# Substitutions in a nanobody against a DUF1573 domain-containing protein

The target is a DUF1573 domain-containing protein from an unclassified Flavobacterium.

Target sequence: MIKRYYITCCLVLTLMSCNSDLTKHKTNIEIQDNNRHYSPILYEQMIELVYKIKNTGKAPLVISDIFTSCACIVINDGTTKMIPIGKEGFIRLSYTASMNIGYAKHHISIFGNFEDNEPRELIFDIHIVPSQLLIKDYEDVFREENLKKGGLKTFIDGDESHKGYYVDE

Starting nanobody, numbered sequentially along the chain: EVQLVESGGGLVQAGESLRLSCAASGSISSDNNMGWYRQPPGKQREGVAAISSKGKTVYAESVKGRFAISKANAKNTVYLQMNSLRPEDTAVYYCKVWDGDDSYWGQGTQVTVSS

Predicted complex (target, then binder):
């Protein structure tokens, strides 16, 4: 009598342990336009990046952490932390070119309920140009020259290319 | 509730090594991820290293090749071996553990590297 109940109880418990265990709630993603190559930017310039990701698996994606390779990368509001099955979400970033002059390659590791328990990588690279090659902020130079009673008006004049390289994202 | 206890911080000379430890106790999944973050004086907190539940490691570029993260699953303990320390590594170092939507932070341990 008791042995039959024990066996039956174990079988029912085994079936019922199908189960809120997170190992049954695994999924995967597809990252649109990964491994990006941005046009050069000035030292200390900030740009915004948006990665679109699609949940291609069989469970909702829950992002548990986003690890950046550099403090120069900040995760912005509007980043999607939970993505329903078959839906798209966004990872929104700000990048400030405050580290090295020259080539930089960055990785952002997304931790979540992925099928292999491994993080997924967002990747981009960019070339950082020293400010001495371009006027970094012509308002500052203009303000300095006004304090000195004018002078270098011609170098603050003209081409807007010094500030308008990146307008979206 | 999960509690994190960091140890191993201190004052060292440039070029020396330290080993940080963080022991997690309480109700935590065996599929947890663990990591180290730091906050330098007057700066925002930044990631240093993380280790996934399956043992994959990620590092900040500024510490790659000098720091090594490891995890003792039986003890729910994460370690950070910090070699070839530089004054720029001076910070409060925080342990973090997370799984699913839950995350927990340690109180922090001071690391000071003098030239």
């Amino acid at each position: 009598m008791i042995k039959r109940y024990y066996i039956t109880c174990c079988l029912v418990l085994t079936l019922m342990s199908c189960n809120s265990d997170l190992t049954k709630h695994k999924t995967n993603i597809e990252i649109q336009d990964n491994n990006r190559h941005y046009s050069p930017i000035l030292y200390e310039q900030m740009i915004e990046l948006v990665y679109k990701i699609k949940n291609t698996g069989k469970a909702p994606l829950v992002i548990s952490d986003i690890f950046t390779s550099c403090a120069c990368i900040v995760i912005n509001d509007g980043t999607t932390k939970m993505i329903p099955i078959g839906k798209e979400g966004f990872i929104r970033l700000s990048y400030t070119a405050s580290m090295n002059i020259g080539y930089a390659k960055h990785h952002i590791s997304i931790f979540g309920n992925f099928e292999d328990n491994e993080p997924r990588e967002l990747i981009f690279d960019i070339h950082i140009v020293p400010s001495q090659l371009l006027i970094k902020d012509y308002e500052d130079v203009f303000r300095e020259e006004n304090l000195k009673k004018g002078g270098l008006k011609t170098f603050i004049d003209g081409d807007e290319s010094h500030k308008g390289y990146y307008v979206d994202e | 509730e999960v509690q994190l206890v960091e140890s191993g911080g201190g004052l060292v000379q440039a070029g020396e090594s330290l080993r940080l430890s963080c022991a997690a106790s309480g109700s935590i999944s065996s599929d947890n991820n663990m990591g180290w973050y730091r906050q330098p004086p007057g700066k925002q907190r930044e990631g240093v290293a993380a280790i996934s539940s399956k043992g994959k490691t990620v590092y900040a570029e500024s510490v790659k090749g000098r720091f090594a993260i490891s995890k003792a699953n039986a003890k729910n303990t994460v370690y950070l071996q910090m070699n070839s320390l530089r004054p720029e590594d001076t910070a409060v170092y925080y342990c973090k553990v997370w799984d699913g939507d839950d995350s927990y932070w340690g109180q922090g341990t001071q690391v000071t590297v003098s030239s």

Every structure and binding outcome here comes from computation rather than experiment.

## Variant 1: K56M

True or false: K56M is predicted to strengthen binding to the target.

False; predicted binding gets far weaker. Lys56, in the binder's CDR2, rests against the target's Pro119, whereas methionine leaves the binder without a reliable pose. Methionine is similarly long but uncharged, so the positive charge probably matters beside the target's acidic Glu118 and Glu121. The starting design remains the running best.

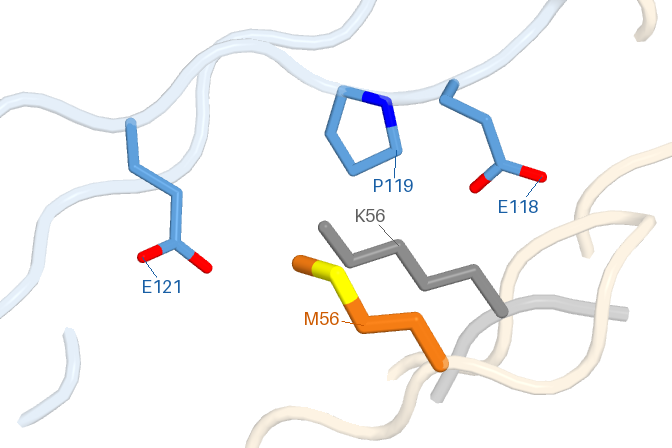
K56M near the target's Glu118, Pro119 and Glu121, with the old side chain gray, the new one orange and target residues blue. Throughout, dashed lines are the polar contacts of just the one model drawn; the text goes by what most predictions agree on, which may be fewer bonds.

## Variant 2: Y59F

Can you tell whether Y59F damages the modelled interface?

No, predicted binding holds about level. CDR2's Tyr59 only grazes the target's Phe67 and Ser69, and phenylalanine does the same. The tyrosine hydroxyl therefore seems to contribute little. With nothing gained, the substitution is not kept.

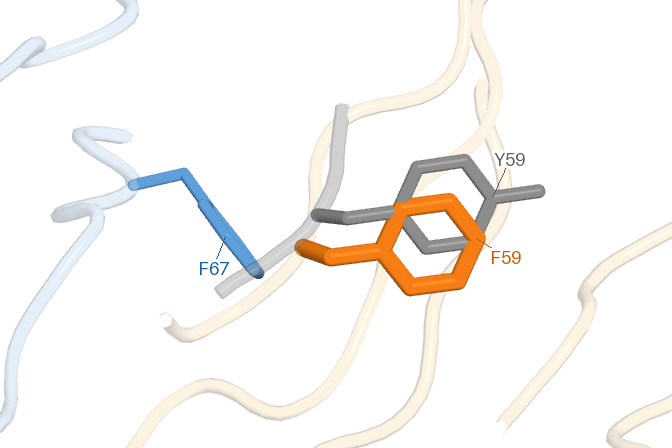
Y59F beside the target's Phe67.

## Variant 3: N33Q

Is the nanobody predicted to bind better with N33Q?

No, worse. Asn33 in CDR1 lies against the target's Phe111, and with glutamine the complex cannot be modelled with confidence. The amide survives but reaches one carbon farther, which suggests that this spot is sensitive to length. Asn33 stays.

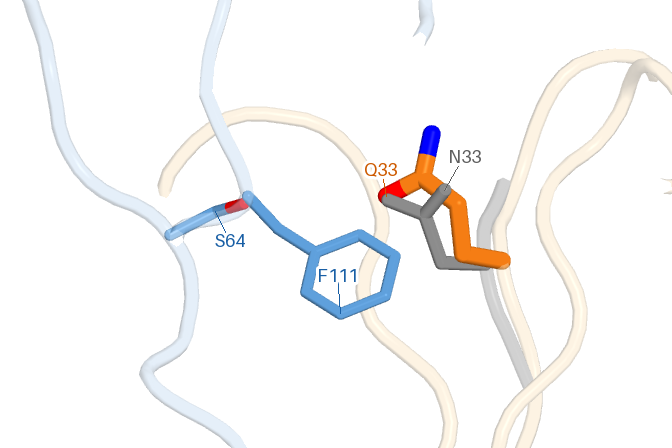
N33Q laid onto the earlier design's pose, with the target's Ser64 and Phe111.

## Variant 4: D31E

Could D31E cost the binder some of its predicted grip?

No, the predicted grip tightens. CDR1's Asp31 has no lasting contact with the target, while Glu31 forms a salt bridge with the target's Lys26. Both side chains are negative, so the extra carbon probably brings the carboxylate within reach of the lysine. The D31E variant becomes the running best.

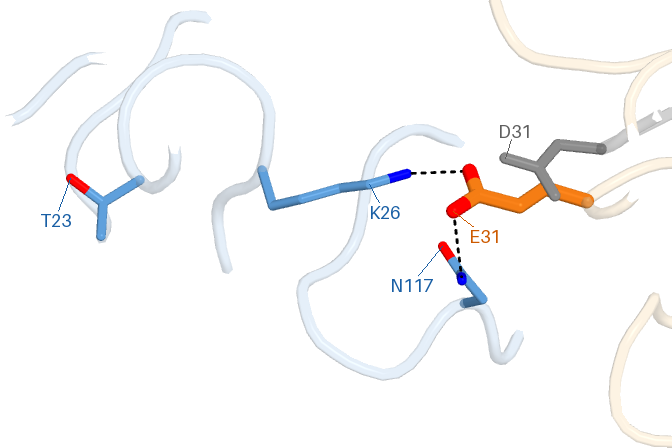
D31E with the target's Thr23, Lys26 and Asn117.

## Variant 5: S53Y

Does S53Y turn the running best into a better or a worse predicted binder?

A far worse one. Ser53 in CDR2 just brushes the target's Asn117. Tyrosine packs against that residue, and the binder's Lys54 gains a hydrogen bond to the backbone of the target's Asp116. These added contacts do not explain the loss, although the ring may be too bulky for this turn. Ser53 stays.

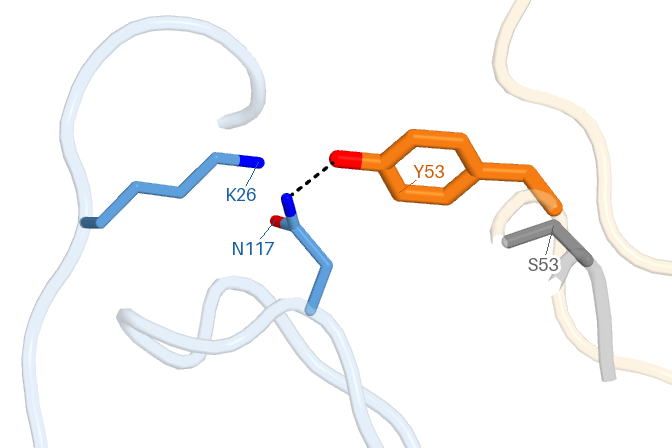
S53Y with the target's Lys26 and Asn117.

## Variant 6: K56R

True or false: K56R strengthens predicted binding.

False; predicted binding gets weaker. In the running best, Lys56 both touches the target's Pro119 and forms a salt bridge with its Glu121. Arginine keeps the proline contact but loses the bridge. Positive charge alone seems insufficient, perhaps because the broad guanidinium group cannot sit where lysine's compact amine does. Lys56 is retained.

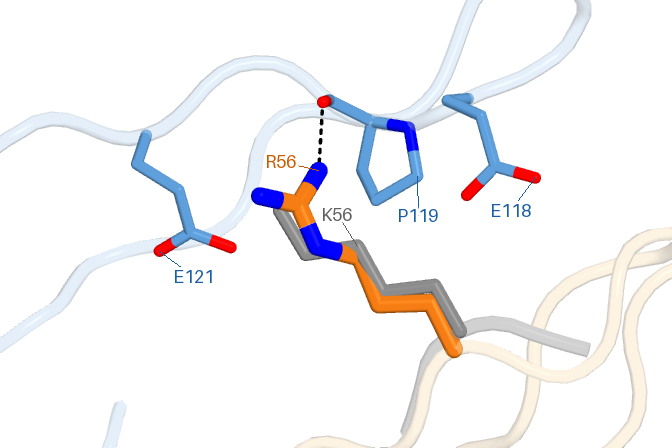
K56R with the target's Glu118, Pro119 and Glu121.

## Variant 7: N33I

Would you expect N33I to damage the modelled interface?

Yes, predicted binding suffers greatly. Where the binder's Asn33 meets the target's Phe111, isoleucine yields no dependable pose. A hydrophobic side chain might seem a natural partner for an aromatic ring, but its branching or the missing amide may spoil the fit. The running best is unchanged.

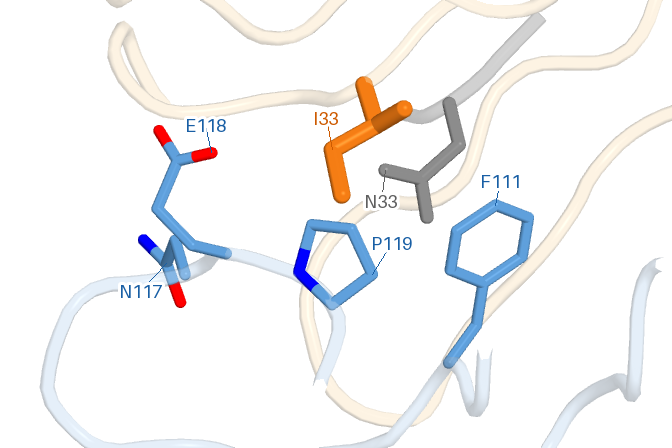
N33I with the target's Phe111, Asn117, Glu118 and Pro119.

## Variant 8: S52L

Does the nanobody bind better in the predictions with S52L?

No, far worse. CDR2's Ser52 donates a hydrogen bond to the target's Glu118, and with leucine the binder's placement becomes uncertain. Leucine removes the hydroxyl and puts nonpolar bulk beside a carboxylate, either of which could be responsible. Ser52 stays.

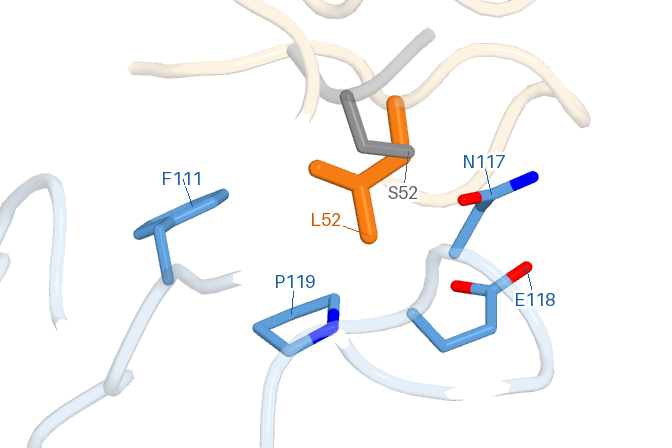
S52L with the target's Phe111, Asn117, Glu118 and Pro119.

## Variant 9: N33K

Could N33K cost the binder some of its modelled grip?

Yes, the modelled grip loosens sharply. Asn33's contact with the target's Phe111 gives way to a complex with no trustworthy arrangement. Glutamine, isoleucine and lysine all do worse despite their different chemistry, so this CDR1 position appears to need asparagine's short, neutral, polar side chain. The substitution is dropped.

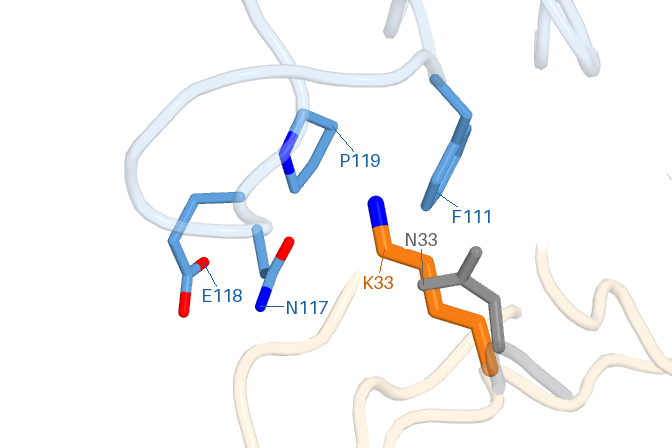
N33K laid onto the earlier design's pose, with the target's Phe111, Asn117, Glu118 and Pro119.

## Variant 10: S52K

Would you judge S52K to make a better or a worse predicted binder?

A far worse one. Lysine could in principle replace Ser52's hydrogen bond to the target's Glu118 with a salt bridge, but no convincing pose emerges. Since leucine also fares badly, limited room is a plausible common cause. The running best keeps its serine.

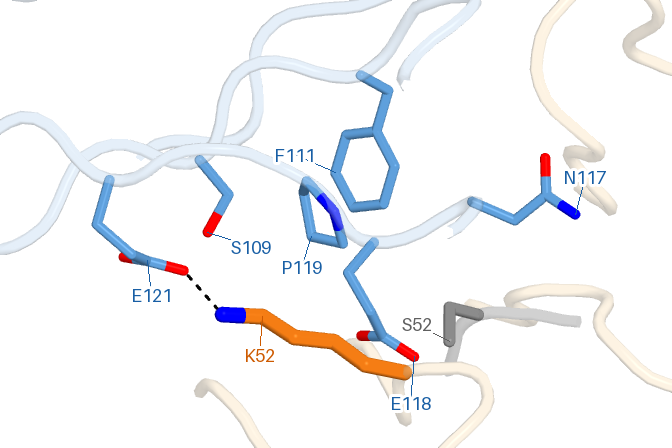
S52K with the target's Ser109, Phe111, Asn117, Glu118, Pro119 and Glu121.

## Variant 11: K54H

True or false: K54H improves computed binding.

False; computed binding gets much weaker. CDR2's Lys54 lies along the target's Asn117 and Glu118, while histidine keeps only the Asn117 contact. The pose shifts, and the binder's Glu31 loses its salt bridge to the target's Lys26. A shorter, mostly neutral ring probably suits this acidic loop less well, with effects that reach CDR1. Lys54 stays.

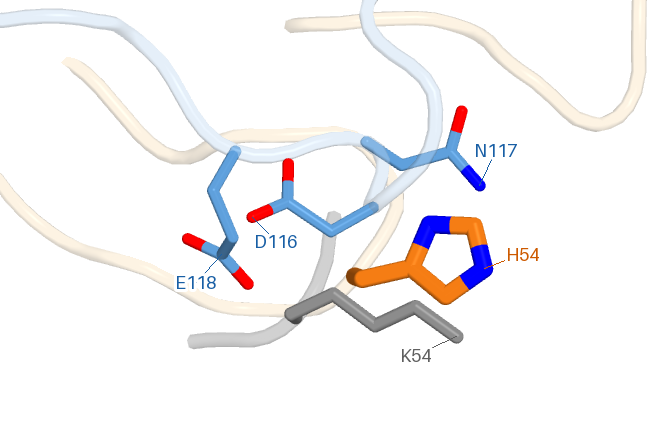
K54H with the target's Asp116, Asn117 and Glu118.

## Variant 12: S103E

Can you tell whether S103E harms the predicted interface?

No, it is predicted to benefit binding. Neither serine nor glutamate at this CDR3 position touches the target consistently, but the binder's Trp98 gains a hydrogen bond to the target's Ser64. The effect may be indirect, through the way CDR3 sits. The running best now carries D31E/S103E.

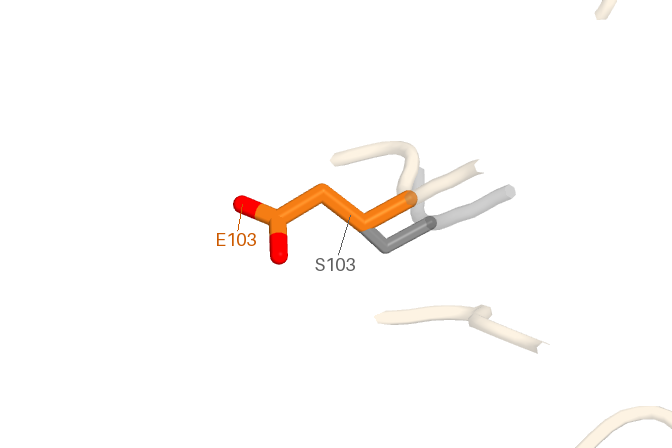
S103E, with no target residue close enough to be drawn.

## Variant 13: E31N

Is the nanobody expected to bind better with E31N?

No, far worse. The binder's Glu31 pairs with the target's Lys26, whereas the shorter, neutral asparagine only skims the target's Asn117. The binder's Ser52 regains a hydrogen bond to the target's Glu118, apparently without making up for the lost salt bridge. Taken with D31E, this suggests that position 31 needs both charge and reach. Glu31 is retained.

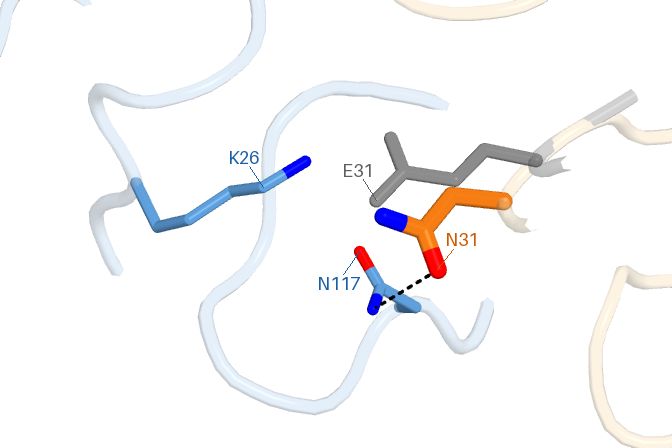
E31N with the target's Lys26 and Asn117.

## Variant 14: S53M

Could S53M weaken the binder's predicted hold on the target?

Yes, the predicted hold loosens. Methionine settles against the target's Asn117, which the binder's Ser53 hardly reaches. As with tyrosine, closer contact accompanies a poorer result, so this CDR2 turn may prefer a small residue for reasons the contacts do not reveal. Ser53 stays.

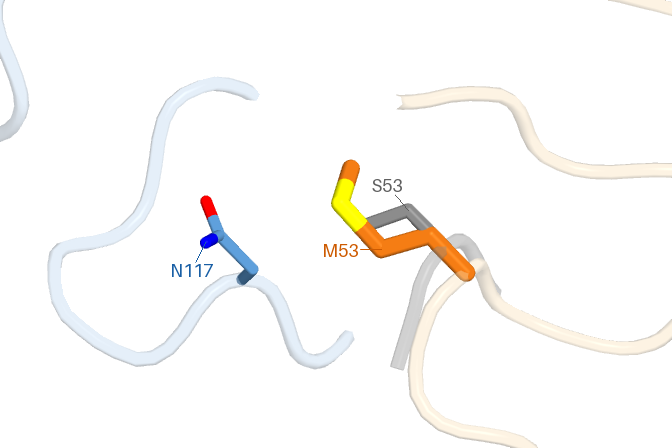
S53M beside the target's Asn117.

## Variant 15: D99G

Does D99G make this a better or a worse predicted binder?

Neither; it stays comparable. CDR3's Asp99 has a glancing contact with the target's Ser64, which glycine lacks, and the binder's Trp98 loses its hydrogen bond to that serine. This costs little, which cautions against crediting that bond alone for the gain from S103E. D99G is not carried forward.

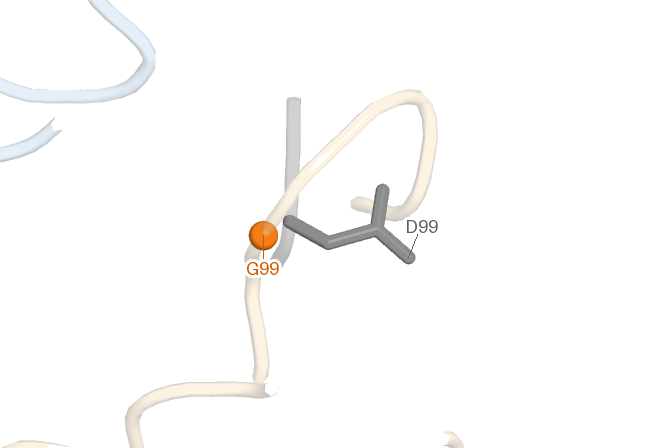
D99G, with no target residue near enough to be drawn.

## Variant 16: G100D

True or false: G100D is predicted to strengthen binding.

True, predicted binding improves. CDR3's Gly100 only brushes the target's Thr23, Val62 and Ser64. Aspartate forms a salt bridge with the target's Lys26, and it also rests against the target's Asn113 and hydrogen bonds to its backbone. Meanwhile the target's Glu118 gains a hydrogen bond from the binder's Ser52 and loses its packing with Lys56. The added carboxylate near Lys26 probably anchors CDR3, and G100D joins the running best.

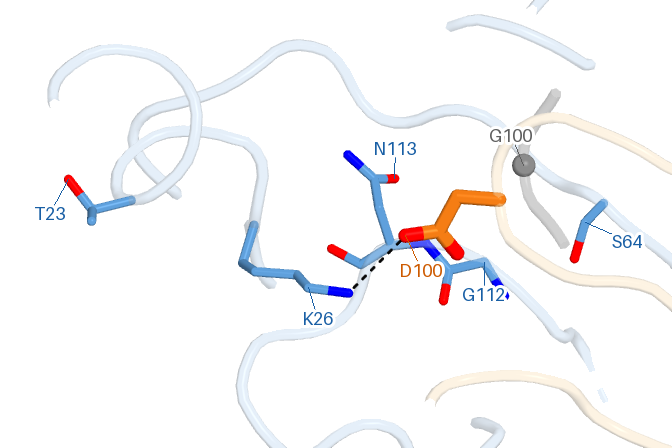
G100D with the target's Thr23, Lys26, Ser64, Gly112 and Asn113.

## What this target wants from a binder

The best design overall carries D31E/G100D/S103E. It is predicted to bind far better than the starting nanobody, and its interface is modelled with confidence.

Final sequence: EVQLVESGGGLVQAGESLRLSCAASGSISSENNMGWYRQPPGKQREGVAAISSKGKTVYAESVKGRFAISKANAKNTVYLQMNSLRPEDTAVYYCKVWDDDDEYWGQGTQVTVSS

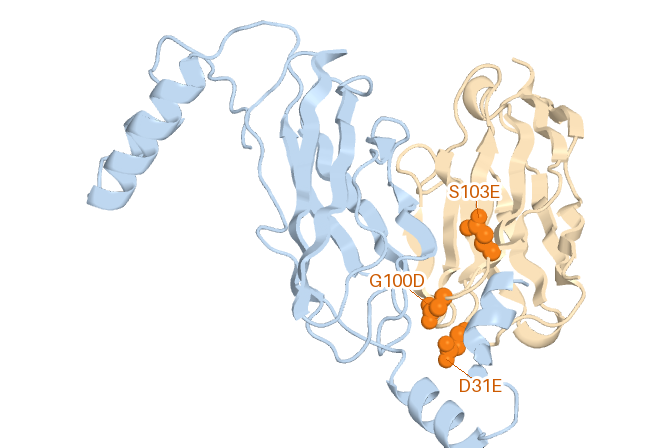
The whole final complex, with the target pale blue, the binder pale orange and the side chains that differ from the start as orange spheres.

The predictions favor acidic side chains that reach the target's Lys26, namely glutamate at binder position 31 and aspartate at 100. They also favor glutamate at 103, although it makes no steady contact.

Along the target's stretch from Asn117 to Glu121, they favor the binder's Lys54 and Lys56 alongside the small Ser52 and Ser53. Against the target's Phe111, the binder's Asn33 does better than every replacement tried.

The rest of the modelled interface is not tested by substitution. The binder's Trp98 covers the target's Ser64, Asp65 and Phe111, while Tyr37 and Lys96 give that aspartate a hydrogen bond and a salt bridge. The binder's nonpolar Ala50 and Val58 meet the target's Phe67, and its framework Glu46 and Glu61 meet the target's Ala71 and Ser69, respectively.

The predictions tolerate Y59F and D99G without rewarding them. They argue against adding bulk at binder positions 33, 52 or 53, replacing the CDR2 lysines even as conservatively as K56R, or giving up Glu31's salt bridge.